# Side-chain replacements in a minibinder against a bacterial phytanoyl-CoA dioxygenase

A helical arginine, the only one in the site examined here, lies beside an isoleucine on the surface of a bacterial phytanoyl-CoA dioxygenase. This enzyme was the target for a 66-residue minibinder with two helices. All structures and outcomes came from computational prediction, not from experiment.

Target sequence: MIYDNTTRTFNCSPTLNDNQILDFCKRGHLILPAVVPDDINQRTCDYLEGKIPANPSFIPHGMNQTQLDRIRRSHEPSTIFLEEWFIEYVLLNESLIGIMRSLLGKNVGLPILASHHKVKCPSEAQQWHHDADCIFGPELNFLEVFYFPQDTPAELGPTELLPGSHITHTDCKPEDKGILSEGPAGTLGIHHQSILHRCGKSTKTGLRHMLKYNY

Starting binder: MKNLTPAQRQVVEALMRFIRVVHELAMKVVEAVQENGLSEGEIDALLDEMERLQREEERRYEEAIR

This is the structural model for those sequences.
């Protein structure tokens, strides 16, 4: 693997064979369970909660709420993409990059913007949706990744996907069911830019973190 | 991601620099507060300087993508 830190691009050997590429074209998603190390998963959660190197929830002595809010406004989820440990173990994950190379070609760019989904469970499922600028078909301009840095069983409402819904417009009723991206901490869900998805229904009390970003 | 043109690459580089500076300034303030017994006024002064430098870097980013 060759990573150019100036351009934030990488090249590596493709890892998908033709049948696997065809399967991705048909289904529009892949799930990599537990591919991110547990210490990195914990570090990610700590970062997202403002604990690394500073933790607004782990308040330094002498900060009042107004001062803490000023720090929180400065702490964007996308700044995690600058952390060398996140780049190495999450963005350039050994199980992931060959798949990205296989599907996107050479000189794949790393993500630059993150969406942090912080869901207080239990909650109802979201409506089924495509992301903005949906383009139906098997063609790819970018791939979406959902990173779950914590154990996310079905009861915590992981991302629900409707396989094949990227090919043509697909009507879904709220009661229709897809495939849940459930799994242990460190699971990466990879999906086509146009796949129909939603935050699934959660029935267990808890807080669910997920980072969404594009290659 | 797709191959970037030189202009697109310049924008990405400028954005990543801006994000990095914003984060680093915030973490320096938190570190200072954690490691020292600062008064409320001293913490406010650090936060004021942090925000001033963050706004300056935002202006640099805006100039870089113009």
């Amino acid at each position: 693997m060759i990573y150019d830190n100036t351009t934030r691009t990488f090249n590596c050997s493709p890892t998908l064979n033709d049948n696997q590429i065809l399967d991705f074209c048909k289904r529009g998603h892949l799930i990599l369970p537990a591919v991110v190390p547990d210490d990195i998963n914990q570090r990610t959660c700590d970062y997202l909660e403002g604990k690394i190197p500073a933790n607004p929830s782990f308040i330094p002595h002498g900060m009042n709420q107004t001062q803490l809010d000023r720090i929180r406004r400065s702490h964007e989820p996308s700044t995690i993409f600058l952390e060398e440990w996140f780049i190495e173990y999450v963005l350039l994950n050994e199980s992931l990059i060959g798949i990205m190379r296989s599907l996107l070609g050479k000189n794949v760019g790393l993500p630059i913007l993150a969406s942090h989904h912080k869901v207080k469970c239990p909650s109802e499922a979201q409506q089924w949706h495509h992301d903005a600028d949906c383009i139906f078909g098997p063609e790819l301009n970018f791939l979406e990744v959902f990173y779950f840095p914590q154990d996310t069983p079905a009861e915590l409402g992981p991302t629900e996907l409707l396989p094949g819904s990227h090919i043509t417009h697909t009507d879904c009723k709220p009661e229709d069911k897809g495939i849940l991206s459930e799994g242990p901490a460190g699971t990466l869900g990879i999906h086509h830019q146009s796949i129909l998805h939603r935050c699934g229904k959660s029935t267990k009390t808890g807080l669910r973190h997920m980072l969404k970003y594009n290659y | 991601m797709k191959n970037l043109t030189p202009a697109q690459r310049q924008v990405v580089e400028a954005l990543m620099r801006f994000i990095r500076v914003v984060h680093e300034l915030a973490m320096k303030v938190v570190e200072a507060v954690q490691e020292n017994g600062l008064s409320e006024g001293e913490i406010d002064a650090l936060l004021d300087e942090m925000e001033r430098l963050q706004r300056e870097e935002e202006r640099r980013y805006e100039e870089a993508i113009r």

Every replacement was made in the binder, and each mutant was built from and compared with the running best. This was initially the starting design, which had no reliably predicted position on the target.

## 1. L47→Q

L47→Q likely disfavored complex formation. It put a polar amide in place of a hydrophobic side chain on the binder's second helix. Neither version docked reliably, so contacts could not explain the decline, and the starting design was retained.

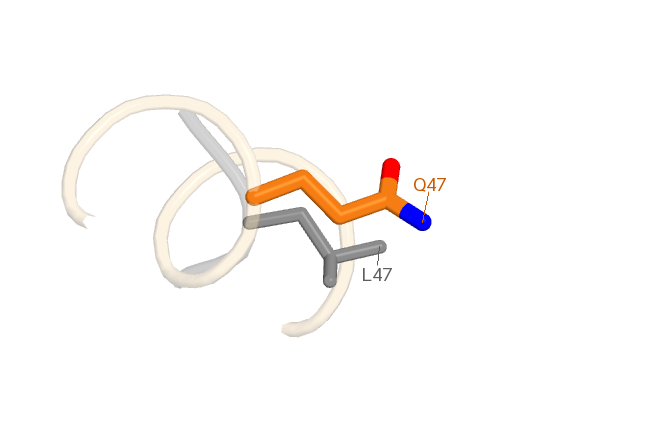
L47→Q, with the old side chain in gray and the new one in orange; target residues, blue in these close-ups, are too distant to appear. Throughout, dashed lines are the polar contacts of just the one model drawn; the description keeps to bonds found in a majority of the models.

## 2. E40→L

Edited by E40→L, the binder was predicted to bind less strongly. The second helix lost a negative charge and gained a hydrophobic group. With no dependable model of either complex, the cause remained unclear, and the replacement was dropped.

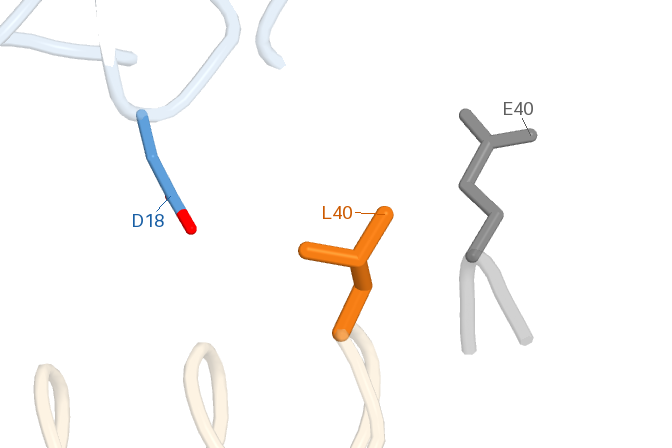
E40→L beside target D18.

## 3. M1→L + V30→M + L47→Y

One would have expected the M1→L + V30→M + L47→Y mutant to bind more weakly than the running best. It altered the N-terminus, lengthened a side chain on the first helix and added an aromatic ring to the second. Docking stayed uncertain, no single replacement could be blamed, and none was kept.

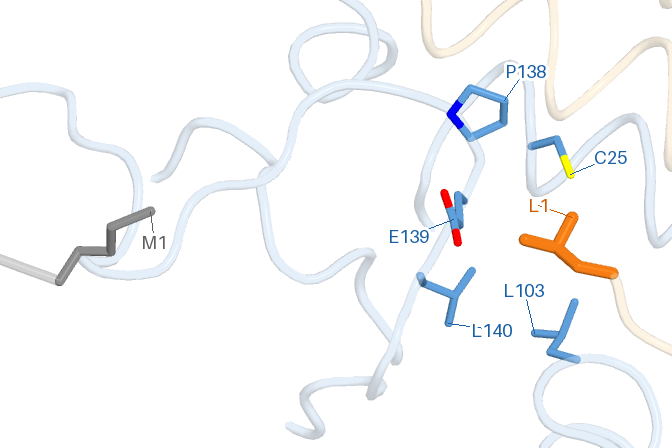
M1→L with target C25, L103, P138, E139 and L140.

## 4. A26→V

When A26→V was introduced, predicted binding declined. Valine is bulkier than alanine and less suited to a helix, which may have mattered in the binder's first helix, but there were no reliable contacts to consult. The starting design remained the running best.

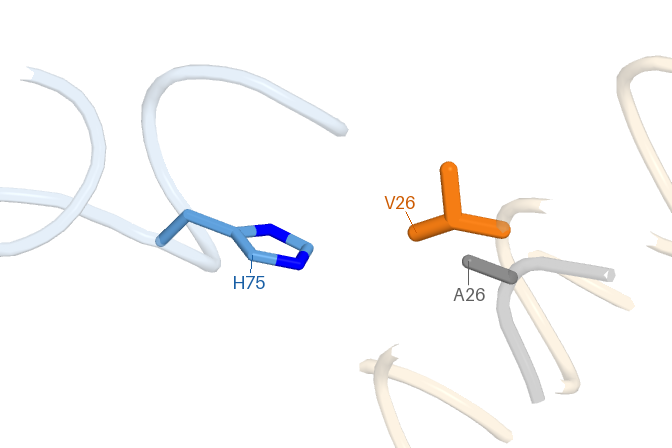
A26→V near target H75.

## 5. I19→F

All told, the I19→F mutant was predicted to bind far more strongly. A well-defined complex appeared for the first time, with the new ring on the binder's first helix resting against target F81, L82 and I112. These residues form a hydrophobic patch, and covering it plausibly helped settle the binder in this sequence context. The mutant became the running best.

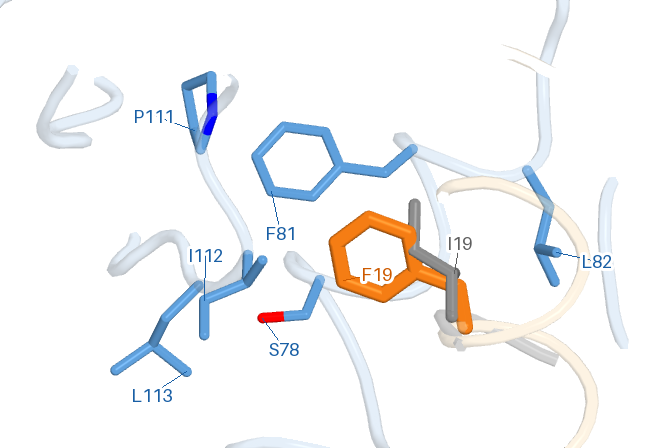
I19→F among target S78, F81, L82, P111, I112 and L113.

## 6. V12→L + V22→W + M50→W

With V12→L + V22→W + M50→W in place, predicted binding was far weaker than for the running best. On the binder's first helix, V12 had touched target I87 and V22 target S74; on the second, M50 had lain against target I71. All three side chains grew, and the defined pose was lost. Crowding by the tryptophans was a plausible but untested cause. The mutant was discarded.

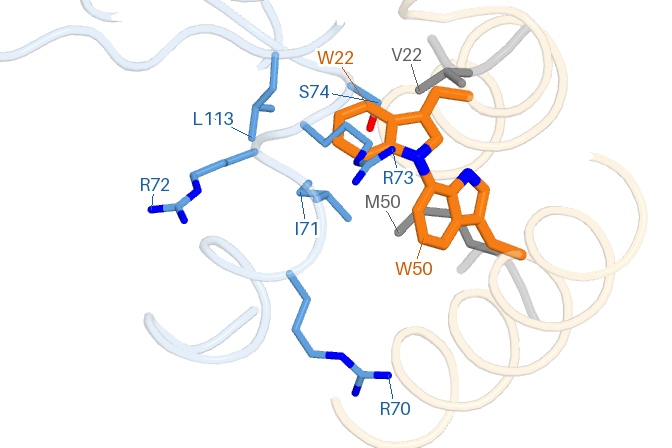
V22→W + M50→W overlaid on the earlier pose, near target R70, I71, R73 and S74.

## 7. V11→Y + F19→M + M50→Q

V11→Y + F19→M + M50→Q likely disfavored complex formation to a large degree. Binder V11 had nestled against target loop residues T9 and F10, binder F19 against the hydrophobic patch, and binder M50 against target I71. The mutant no longer docked reliably and was set aside. A bulky tyrosine, a more flexible side chain at the patch or a polar amide beside isoleucine could each have contributed.

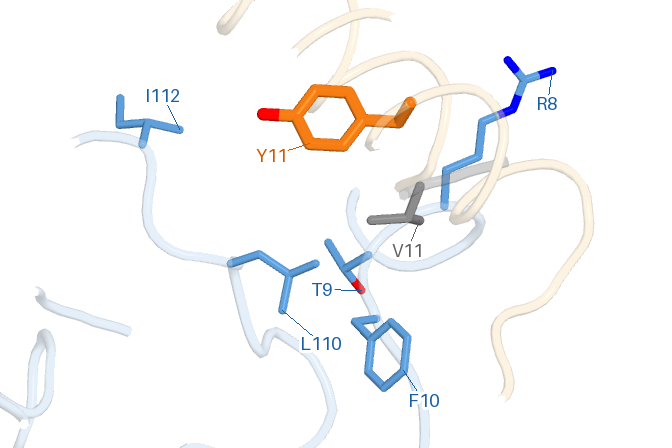
V11→Y overlaid on the earlier pose, near target T9, F10, L110 and I112.

## 8. Q8→M + R20→S + Y61→W

Edited by Q8→M + R20→S + Y61→W, the binder was expected to bind much less strongly. Binder Q8 had touched target F10 and hydrogen-bonded to the backbone of target N11, a bond that methionine could not reproduce. Binder R20 had only grazed target L82, while binder Y61, late in the second helix, had leaned on target I112. The pose became uncertain, perhaps partly through loss of the hydrogen bond, and nothing was carried forward.

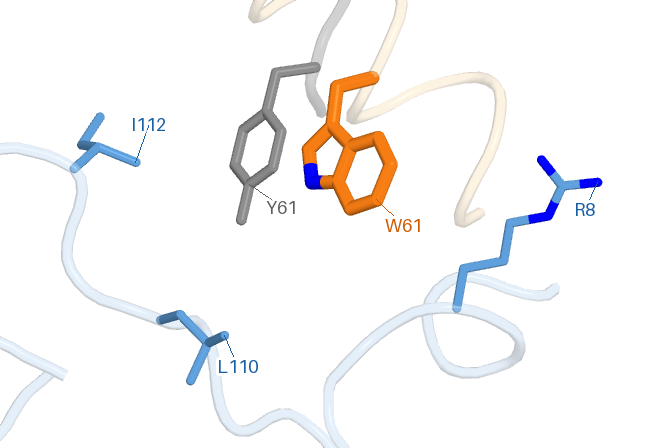
Y61→W overlaid on the earlier pose, near target R8, L110 and I112.

## 9. D44→S

One would have expected the D44→S mutant to bind far more weakly than the running best. From the binder's second helix, D44 had formed a hydrogen bond with target Q67 and a salt bridge with target R70. Serine is shorter and uncharged, and this replacement alone left no dependable pose. The carboxylate therefore appeared to be an important anchor, and D44 was retained.

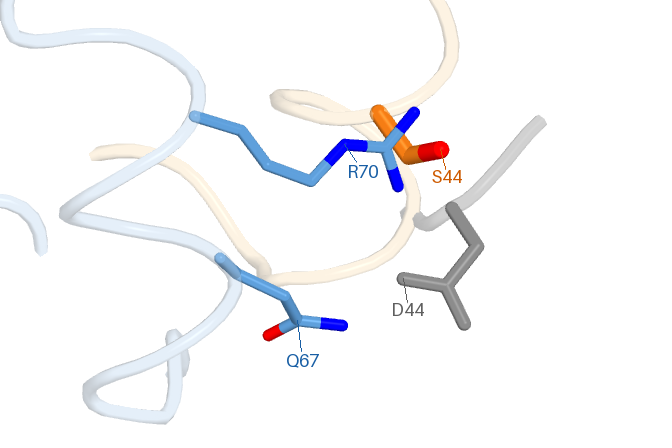
D44→S overlaid on the earlier pose, facing target Q67 and R70.

## 10. A26→L + M27→F + Y61→R

When A26→L + M27→F + Y61→R was introduced, predicted binding declined sharply. Binder A26 had brushed target S74, binder M27 had rested on target F58, and binder Y61 on target I112. The mutant added bulk in the first helix, exchanged a ring for a charge in the second, and failed to dock reliably. The result was consistent with limited room at position 26 without establishing it. The running best was unchanged.

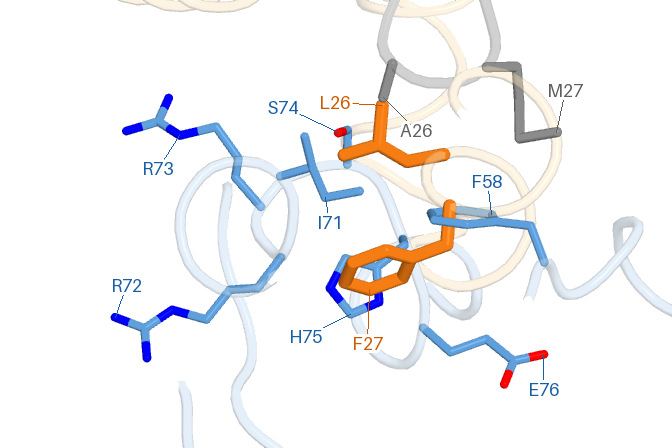
A26→L + M27→F overlaid on the earlier pose, near target F58, I71, S74 and H75.

## 11. Q34→M

All told, the Q34→M mutant was predicted to bind far more weakly. Binder Q34, near the end of the first helix, had lain against target loop residue P60, whereas the mutant had no well-defined complex. Methionine could in principle make a similar contact, so the contacts did not account for so large a loss. Glutamine was kept.

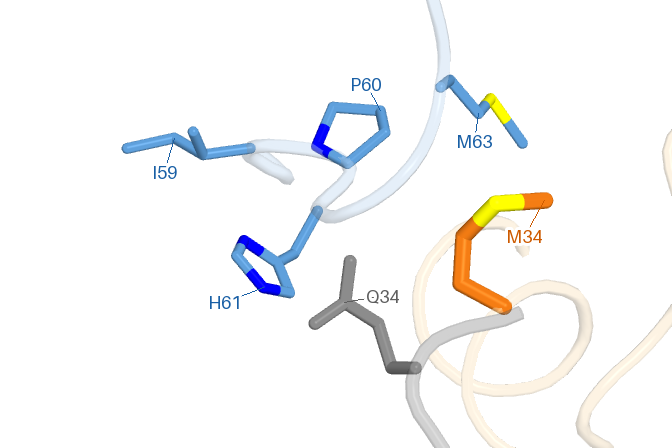
Q34→M overlaid on the earlier pose, near target I59, P60, H61 and M63.

## 12. F19→I + I43→T + E58→R

With F19→I + I43→T + E58→R in place, predicted binding was far stronger than for the running best. The restored binder I19 met target F81, L82 and I112 just as phenylalanine had, so a ring was not required there. On the second helix, binder T43 preserved the contacts with target M63 and Q67. Binder R58 still touched target I112 and added a hydrogen bond to the backbone of target I2. Elsewhere, binder H23 gained a hydrogen bond to target H75.

Because the starting design also had I19, the advantage over it lay in T43, R58 or both. All three replacements were carried forward.

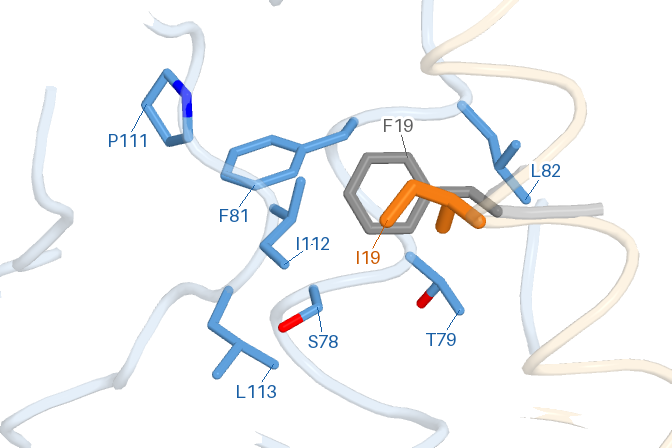
F19→I among target S78, T79, F81, L82 and I112.

## 13. I19→M + M27→V + V30→I + L47→Q

I19→M + M27→V + V30→I + L47→Q likely disfavored complex formation markedly. All four positions had made nonpolar contacts: binder I19 with the hydrophobic patch, binder M27 with target F58, and binder V30 with target F58, P60 and I71. Binder L47 had lain along target Q67, R70 and I71. Reliable docking was lost and the mutant was dropped. Glutamine at position 47 had also fared poorly alone, making it one suspect among several.

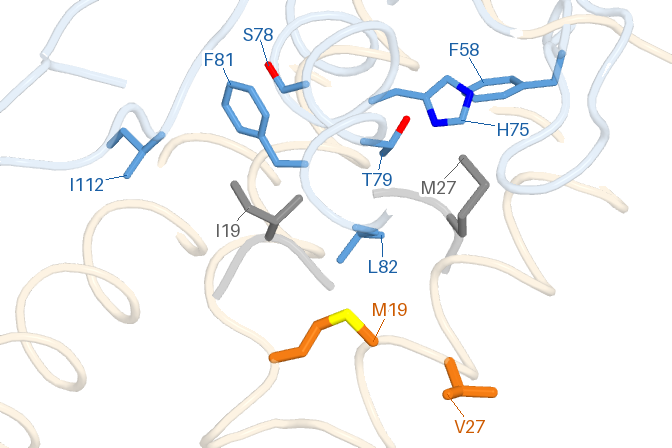
I19→M + M27→V overlaid on the earlier pose, near target F58, H75, F81, L82 and I112.

## 14. L15→M + M16→K + F18→H + Q54→H

Edited by L15→M + M16→K + F18→H + Q54→H, the binder was predicted to bind more strongly. On the first helix, binder L15 had touched target L110 and I112; methionine gave up I112, kept L110 and reached target F81, I87 and L91. Binder K16 preserved the contact with target L82, reached target I87 and formed a salt bridge with target E84. Lysine seemed well suited to this edge of the patch, having a nonpolar stem and a charged tip.

Binder H18 stayed against target I112, while binder H54 only grazed target S74, to which glutamine had hydrogen-bonded. Binder M1 traded its packing against target E88 for target F10 and gained backbone hydrogen bonds with target E88 and L92. Binder H23 lost its hydrogen bond to target H75. The gain could not be assigned to one replacement, and all four were kept.

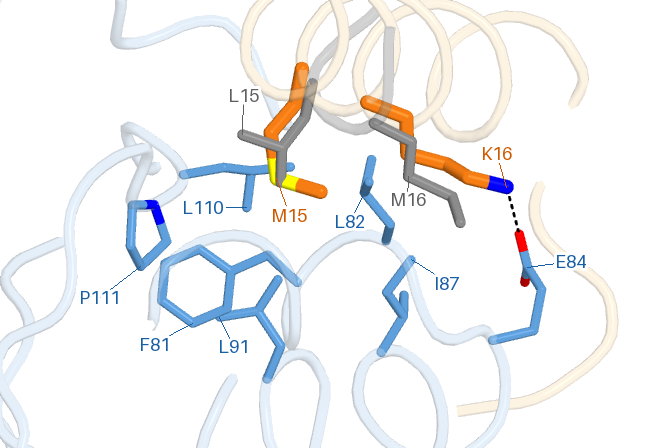
L15→M + M16→K with target F81, L82, E84, I87, L91 and L110.

## 15. H18→Y + K28→E + H54→Q

One would have expected the H18→Y + K28→E + H54→Q mutant to bind about as tightly as the running best. Binder Y18 met target I112 as histidine had, and binder position 28 made no lasting contact with either charge. Binder Q54 recovered the hydrogen bond to target S74, while binder Y61 lost contact with target T7. These positions appeared tolerant, although opposing effects might have canceled. The running best stood.

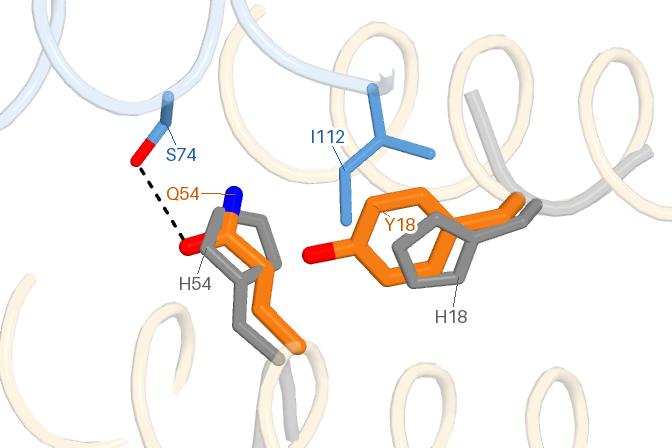
H18→Y + H54→Q with target S74 and I112.

## 16. R20→K + E40→A + Y61→N

When R20→K + E40→A + Y61→N was introduced, predicted binding fell steeply. Binder R20 had rested on target L82, and binder Y61 on target T7 and I112. Binder E40 had hydrogen-bonded to target N64 and, through its backbone, to target Q67. Removing the carboxylate and the ring may have loosened the second helix at both ends. The mutant had no dependable pose and was not retained.

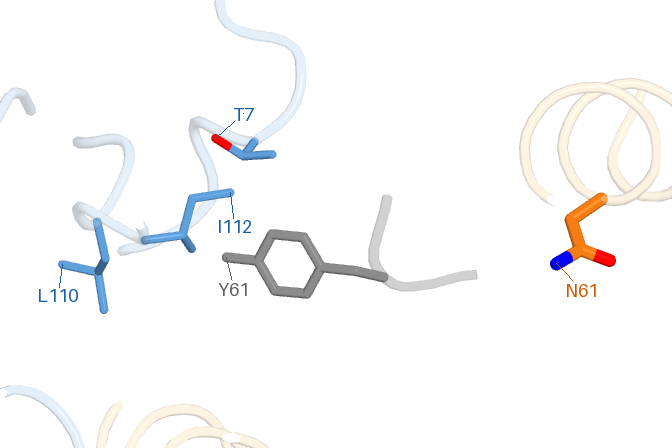
Y61→N overlaid on the earlier pose, near target T7, L110 and I112.

## 17. H23→D + E24→R + T43→I + R58→E

All told, the H23→D + E24→R + T43→I + R58→E mutant was predicted to bind far more weakly, although it still docked. Binder H23 had packed against target H75 and T79, which the shorter aspartate scarcely reached. Binder position 24 made no steady contact in either form. Binder I43 added target M63 to the contact with target Q67, whereas binder E58 lost the arginine's light touch on target T7 and I112. Binder M1 also lost its backbone bond to target E88, and binder Y61 its contact with target T7.

Losing the histidine ring or reverting positions 43 and 58 could have explained the decline. The mutant was discarded.

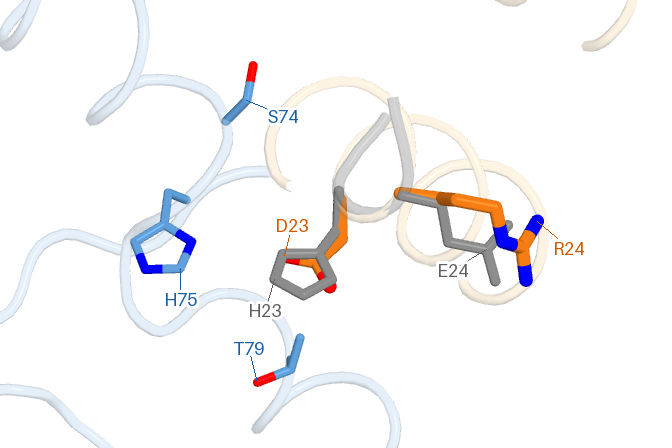
H23→D + E24→R near target S74, H75 and T79.

## The best design and what the target favors

Mutant 14 was the best overall, with a confidently modeled interface and far stronger predicted binding than the starting design. It differed from the start by L15→M + M16→K + F18→H + I43→T + Q54→H + E58→R.

Final binder: MKNLTPAQRQVVEAMKRHIRVVHELAMKVVEAVQENGLSEGETDALLDEMERLHREERRRYEEAIR

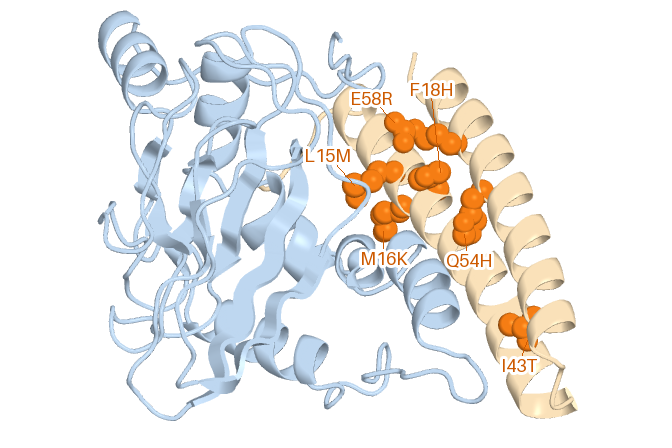
The final complex, with the target in pale blue, the binder in pale orange and side chains that differ from the start as orange spheres.

The predictions favored hydrophobic coverage of target F81, L82, I87, L91, L110 and I112, supplied by binder V12, M15 and either isoleucine or phenylalanine at position 19. At the rim, binder R9 and K16 paired with target E84. Binder V30, L47 and M50 gave nonpolar cover to target I71, and binder H23 set its ring against target H75 and T79.

Target R70 favored acidic partners: binder D48, E51 and, on the most direct evidence, D44. The best model also retained hydrogen bonds from binder Q8 and E40 and an aromatic ring at binder position 61. Binder T43 and R58 were favored as a pair, while positions 18, 28 and 54 appeared more forgiving.

The predictions argued most clearly against D44→S and Q34→M, followed by L47→Q, E40→L and A26→V, which were tested alone only before a reliable pose existed. Combined mutants suggested, less firmly, avoiding methionine at binder position 19, added bulk at 11, 22 and 50, and replacement of Y61.